# Side-chain swaps in a nanobody against an archaeal cupin

The target was an archaeal cupin, or possibly one domain of it. Its site combined strand residues, nearby loops and a short helical stretch.

Target sequence: MIIKQENKPAKNAFGVEFKTLATGENIMCTIMRYKKGVKVPRHNHPAEQVGYMIKGKLKLLVNDNEIGVAEQGDSYAINGNDFHSIEALEDSECIDTFSPPREEYMDK

Starting nanobody sequence: QVQLVESGGGLVQAGGSLRLSCAASGSTSNALLMGWYRQAPGKQRELVAAIFVDGIIIYADSVKGRFTLSRDNAKNTVYLQMNSLKPEDTAVYYCNVEGTGDYWGQGTQVTVSS

Backbone model:
Amino acid sequence: MIIKQENKPAKNAFGVEFKTLATGENIMCTIMRYKKGVKVPRHNHPAEQVGYMIKGKLKLLVNDNEIGVAEQGDSYAINGNDFHSIEALEDSECIDTFSPPREEYMDK
Amino acid sequence: QVQLVESGGGLVQAGGSLRLSCAASGSTSNALLMGWYRQAPGKQRELVAAIFVDGIIIYADSVKGRFTLSRDNAKNTVYLQMNSLKPEDTAVYYCNVEGTGDYWGQGTQVTVSS
């Protein structure tokens, strides 16, 4: 099934606007949009997270270590239950995938 | 439409306690998380504590062990119990509900005197 982004509801978590896109049995795809200056606080979740930067710049910390700034074309991985935080240094957009799918991010 | 009513702020001496409440009304069935942020003068707004719809609670490291977030689902209300308060906890505290919308309370001042 092809998922059309315009048909998906926008949701918000930690000041990040996102949409849940295609979700399979074991993997969920989301698109995340950050305004410059948004900070996702240090947190963890069971789902492994792999992301891909569409545009902008996100500074990432994983387990309190600054792992760098992800820019357009970069990708990043955060193991399940690892603590992480994110700061948008510019207006930014990325695809984040989660395995297993995050139940709280599913559309009702 | 979600409306947020905050209460419980005020002036307290260091070492004291306060309990903040935030009652949510309106269309809360699409909420993903609810909680508290704070902003001190000249600083960026920071997360204090939040609870996901599935019950997972996140605390800022600076408040862990001192603050407790709880939720009364029957009243759509979250409470922030703030113990062992420090002057550094002085800020405006904002209730926040996020989901299909992003809603903020008006803010309540917490002032901790030394």

Residues were numbered sequentially along each chain, without an antibody scheme. No measurements were involved; every structure and outcome was computed.

In the starting model, binder L32 lay against target K11 and F18, while binder L33, F52 and I58 gathered around target F14. Binder E98 and G99 hydrogen-bonded to the target segment from N12 to G15, and binder D54 sat near target E104. Each variant was compared with the working design, the best one up to that point.

## L32F and T100V

The predicted affinity of the L32F and T100V variant came out far behind that of the working design. L32, in CDR1, had rested on target strand residues K11 and F18, whereas T100, in CDR3, had only grazed target A10 to N12. The variant could not be placed reliably. A rigid ring may have crowded the strands, but neither swap was tested alone.

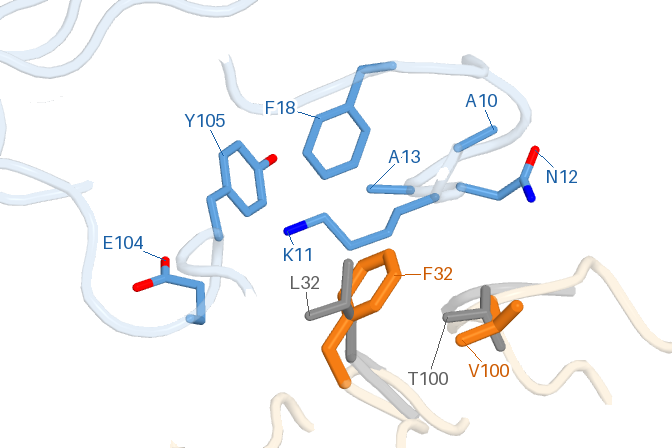
L32F and T100V overlaid on the earlier pose near target K11 and F18, with old side chains gray, new ones orange and target residues blue. The close-ups each come from a single predicted structure, whose polar contacts are dashed; the text counts only contacts that most of the models share.

## L32V

On this prediction, L32V left binding about the same. The shorter side chain kept target K11 and exchanged target F18 for Y105, while binder V53 and D54 settled against target E104. Gains and losses appeared to balance, and leucine was retained.

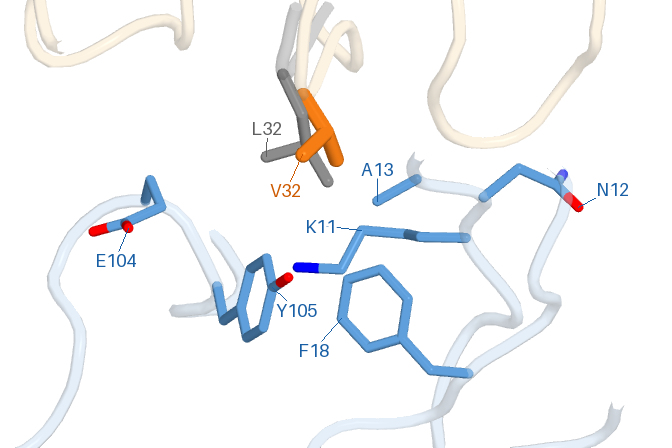
L32V beside target K11, F18 and Y105.

## L33F and V53L

Two swaps were made, L33F in CDR1 and V53L in CDR2, and the computed outcome was a steep decline in binding. L33 had sat against target A13 and F14, and V53 had brushed target E104. With both enlarged, no dependable binding mode emerged. Crowding at the more closely engaged position 33 was a plausible but unproven cause.

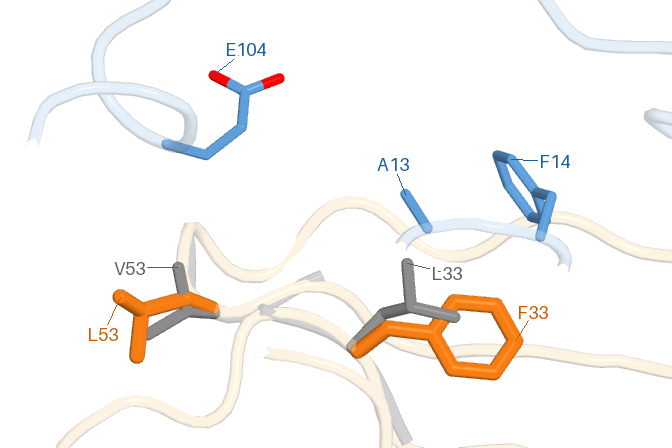
L33F and V53L overlaid on the earlier pose near target A13, F14 and E104.

## L32Y and L33S

With L32Y and L33S applied, predicted binding was greatly reduced. The two CDR1 leucines had covered target K11, A13, F14 and F18, and without them the binder's placement became uncertain. Tyrosine added bulk and serine removed nonpolar surface, either of which could have spoiled the fit.

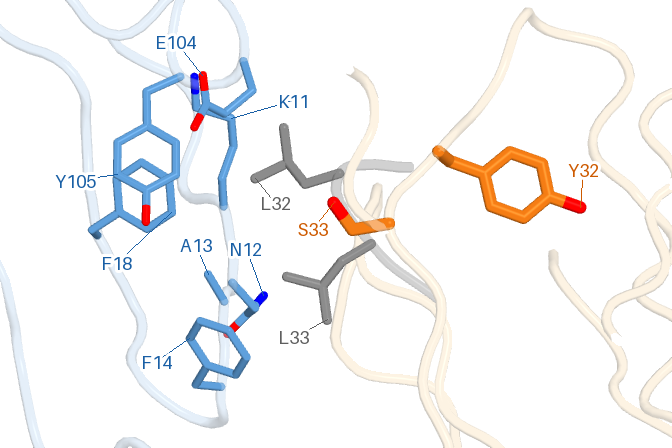
L32Y and L33S overlaid on the earlier pose near target K11, F14 and F18.

## N30G and G99Q

The N30G and G99Q variant fell far behind the working design in modelled affinity. N30, in CDR1, had scarcely reached target K108, but the backbone of G99, in CDR3, had hydrogen-bonded to target N12. No convincing complex remained. Glycine allows close backbone approach, which made its loss the likelier cause, although added flexibility at position 30 could have contributed.

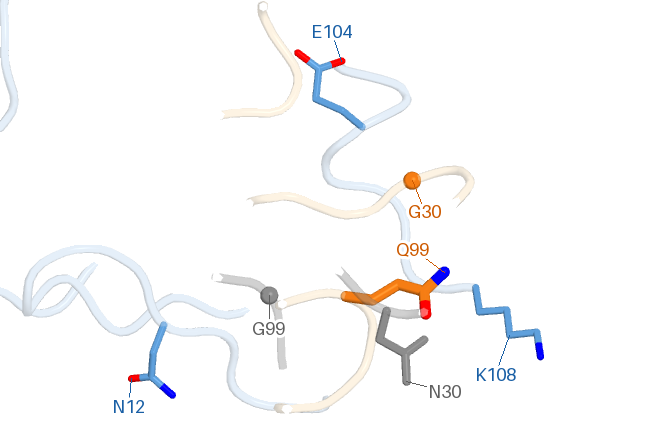
G99Q and N30G with target N12, E104 and K108.

## E98Q

E98Q, in CDR3, was predicted to make binding weaker. The glutamate had lain along target N12 to F14 and hydrogen-bonded to the backbone of target F14 and G15. Glutamine, despite its similar size, gave no trustworthy pose. This suggested that the target loop preferred a charged carboxylate, in which both oxygens can accept hydrogen bonds from backbone amides.

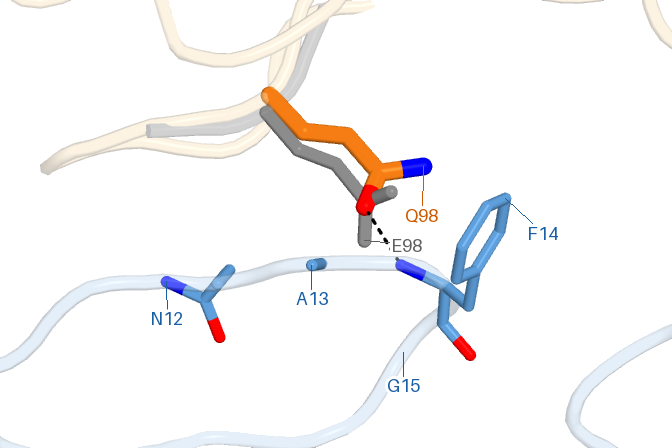
E98Q beside target N12, A13, F14 and G15.

## L32V and E98P

The binder received L32V and E98P, and the result was a large drop in expected binding. Neither the contacts of position 32 with target K11 and F18 nor the hydrogen bonds of position 98 could be recovered with confidence. Because L32V alone had been tolerated, proline was the probable cause: it removed the carboxylate and constrained the CDR3 backbone.

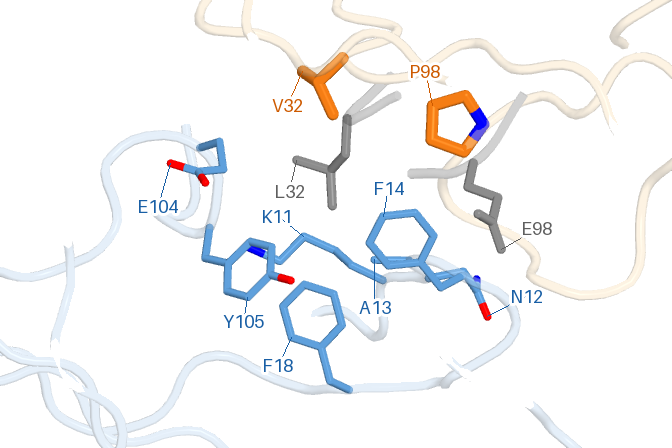
E98P and L32V overlaid on the earlier pose near target N12, F14 and F18.

## L32I and V53I

With L32I and V53I in place, predicted binding was roughly maintained. I32 kept target K11 and F18 and added target Y105, while I53 rested on target E104, which valine had only skimmed. These aliphatic replacements fitted, but their extra contacts brought no clear benefit, and neither was carried forward.

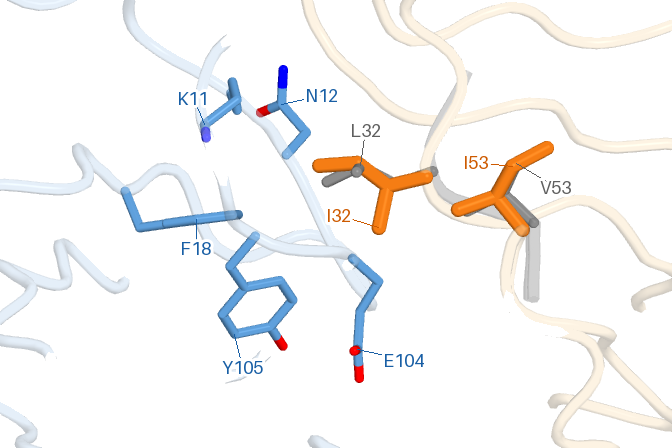
L32I and V53I with target K11, F18, E104 and Y105.

## S29D

The computed affinity of the S29D variant came out about even with the working design. This CDR1 position lost its backbone hydrogen bond to target K108, and the aspartate found no lasting partner, even in that lysine. Elsewhere, binder L32 gained contact with target E104. The hydrogen bond seemed dispensable, and the starting sequence remained the working design.

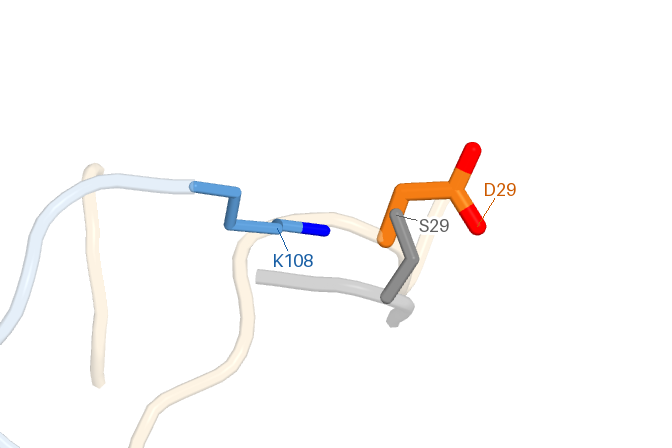
S29D with target K108.

## D54N

On this prediction, D54N made binding stronger. The CDR2 aspartate had held a negative charge close to E104 on the target helix, and the neutral asparagine settled against that glutamate instead. Since size hardly changed, relief of charge repulsion was the simplest explanation. This variant became the working design.

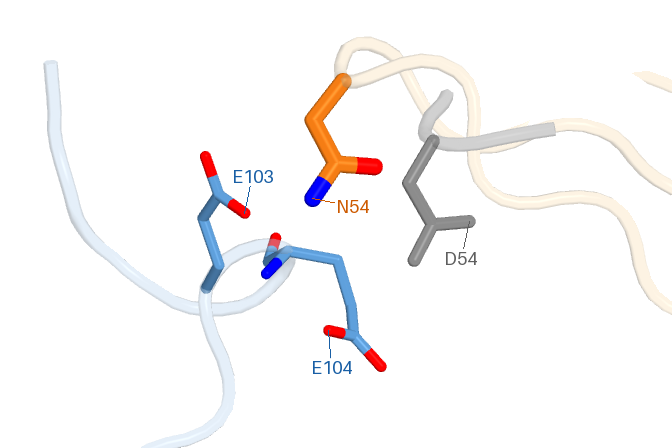
D54N beside target E103 and E104.

## L33V and F52L

L33V and F52L were introduced together, with no appreciable change in modelled binding. V33 still met target A13 and F14. In CDR2, L52 kept target F14 but lost target E104, and binder A50 also came against target F14. Smaller nonpolar side chains apparently sufficed around that ring, but the swaps were not kept.

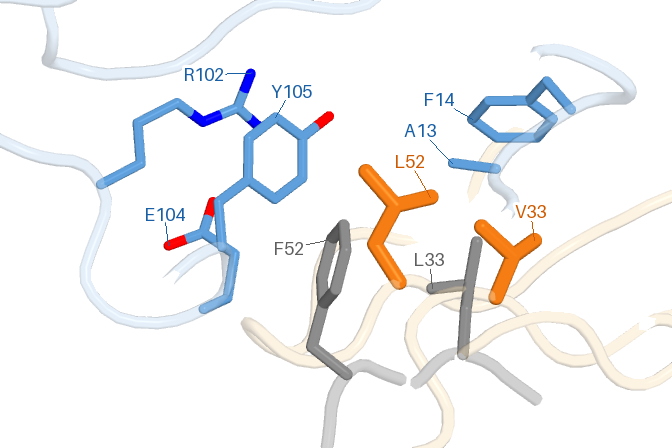
L33V and F52L with target A13, F14 and E104.

## F52K and G99K

With F52K and G99K applied, expected binding was sharply reduced. F52 had contacted target F14 and E104, and G99 had bonded to target N12, but the variant had no well-defined position on the target. One lysine put a charge beside an aromatic ring and the other added a long side chain at a backbone contact. Either could have been responsible.

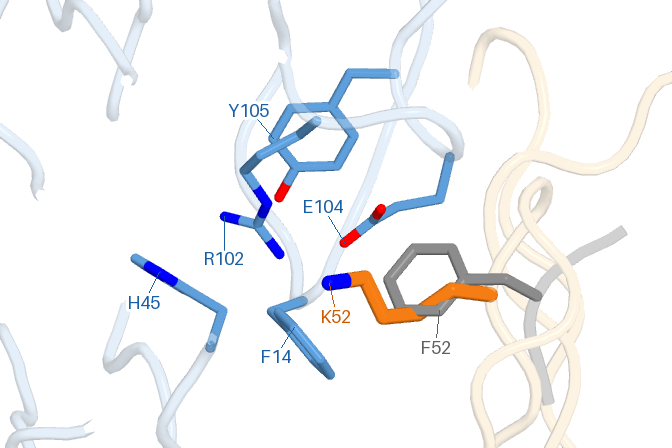
F52K overlaid on the earlier pose near target F14, R102 and E104.

## A31I and I58V

The A31I and I58V variant came out ahead of the working design in predicted affinity. Position 31, in CDR1, had no persistent target contact before or after. In CDR2, I58 had touched only target H43 in the working design, whereas V58 reached both H43 and F14 of the target. Valine may have seated better between those rings, though an indirect effect of I31 was also possible. Both swaps joined D54N in the working design.

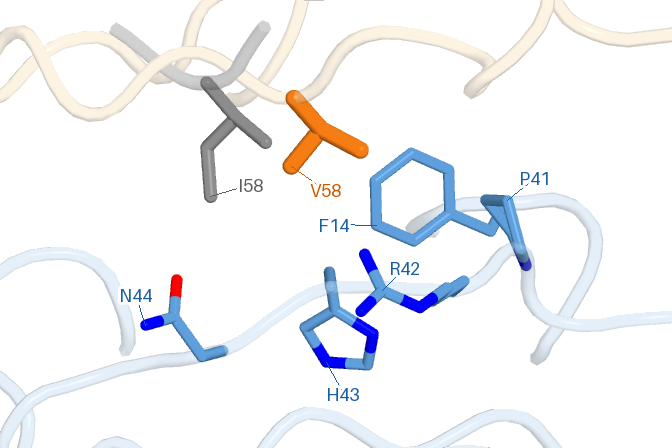
I58V beside target F14 and H43.

## L32E and F52L

L32E with F52L was predicted to make binding much weaker. L32 had been contacting target F18, E104 and Y105, and F52 target F14, E104 and Y105; afterwards no reliable arrangement was found. F52L had been tolerated alongside L33V, so suspicion fell mainly on E32, which would have brought a negative charge to a partly aromatic patch beside target E104.

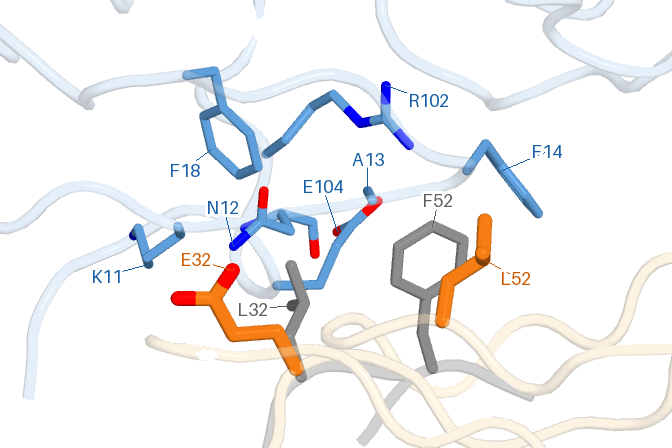
F52L and L32E overlaid on the earlier pose near target F14, F18 and E104.

## G99W and T100I

CDR3 was altered by G99W and T100I, and the computed outcome was a severe decline in binding. The hydrogen bonding of G99 to target N12 and the light touch of T100 on target A10 to N12 gave way to an uncertain pose. As with glutamine and lysine, there may have been no room for tryptophan at position 99, although each had come with a second swap.

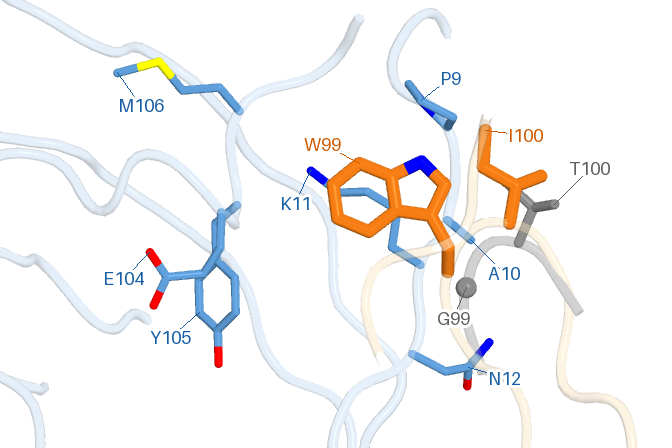
G99W and T100I with target A10, K11, N12 and Y105.

## T100I and G101N

With T100I and G101N applied in CDR3, predicted binding was reduced. I100 made a backbone hydrogen bond to target N12, where threonine had made only glancing contact, and position 101 remained marginal to that same residue. The contacts did not explain the decline, and the swaps were dropped.

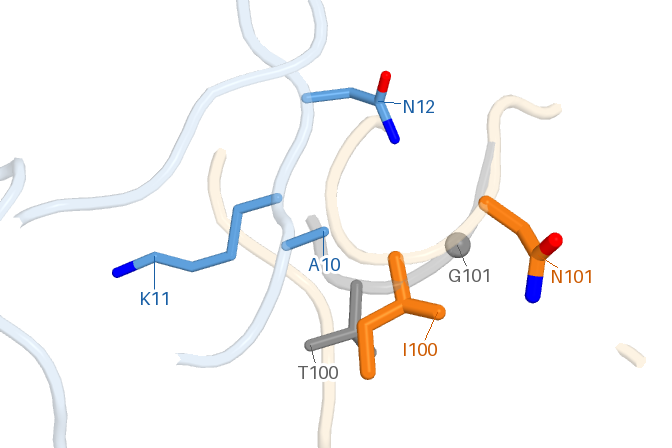
T100I and G101N beside target A10, K11 and N12.

## L32V and N54S

The modelled affinity of the L32V and N54S variant exceeded that of the working design. V32 kept target F18 and Y105 and traded target E104 for K11. S54, like the asparagine, lay against target E104 and hydrogen-bonded to it. Binder A50, V53 and I56 gained contacts with target F14, E104 and H45, respectively, while binder S29 lost its bond to target K108.

Smaller side chains may have let CDR2 settle closer. L32V had been neutral in the starting design, which hinted at a role for serine or for the combination, but N54S was never tested alone. Both swaps were kept.

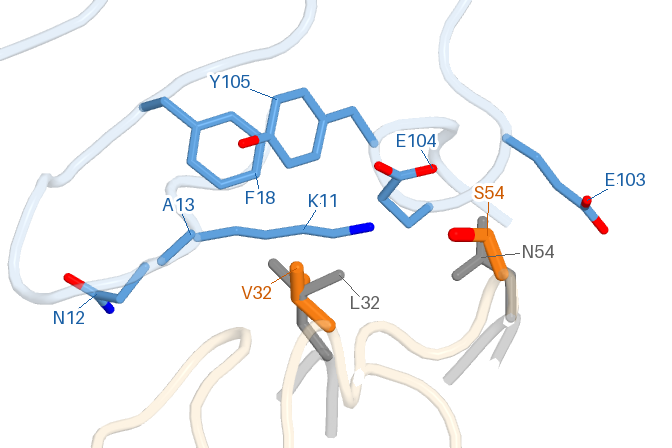
L32V and N54S with target K11, F18, E104 and Y105.

## The design with A31I, L32V, D54S and I58V

This last variant was the best overall. It was predicted to bind far better than the starting nanobody, with moderate confidence in the modelled interface.

Final sequence: QVQLVESGGGLVQAGGSLRLSCAASGSTSNIVLMGWYRQAPGKQRELVAAIFVSGIIVYADSVKGRFTLSRDNAKNTVYLQMNSLKPEDTAVYYCNVEGTGDYWGQGTQVTVSS

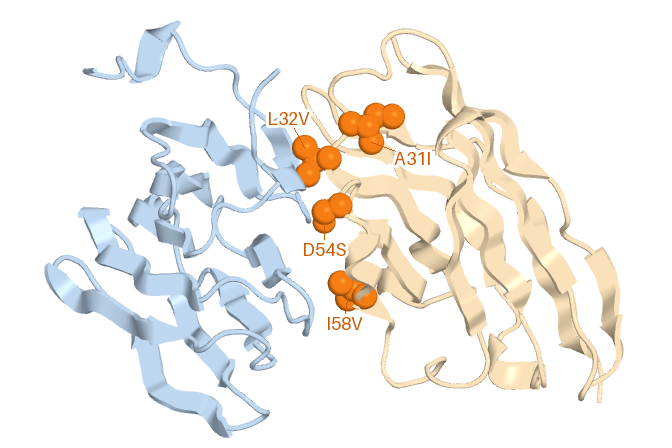
The whole final complex, with the target pale blue, the binder pale orange and the side chains changed by A31I, L32V, D54S and I58V as orange spheres.

## What the target favored in a binder

The predictions favored a nonpolar surround for target F14, supplied by binder L33, L47, A50, F52 and V58, with binder I56 extending the surface to target H45 and P46. Valine at 33 and leucine at 52 were tolerated together. Binder position 32, facing target K11, F18 and Y105, suited valine, leucine or isoleucine. Opposite target E104, binder position 54 did best with a small, neutral hydrogen-bond donor such as serine or asparagine. In CDR3, the models favored keeping E98 for the backbone of target F14 and G15, and G99 for close approach to target N12.

The clearest things to avoid, on these predictions, were an aspartate at binder position 54 and loss of the carboxylate at 98. Evidence from paired swaps, and therefore less certain, also argued against aromatic or acidic residues at 32, phenylalanine or serine at 33, lysine at 52 and large side chains at 99.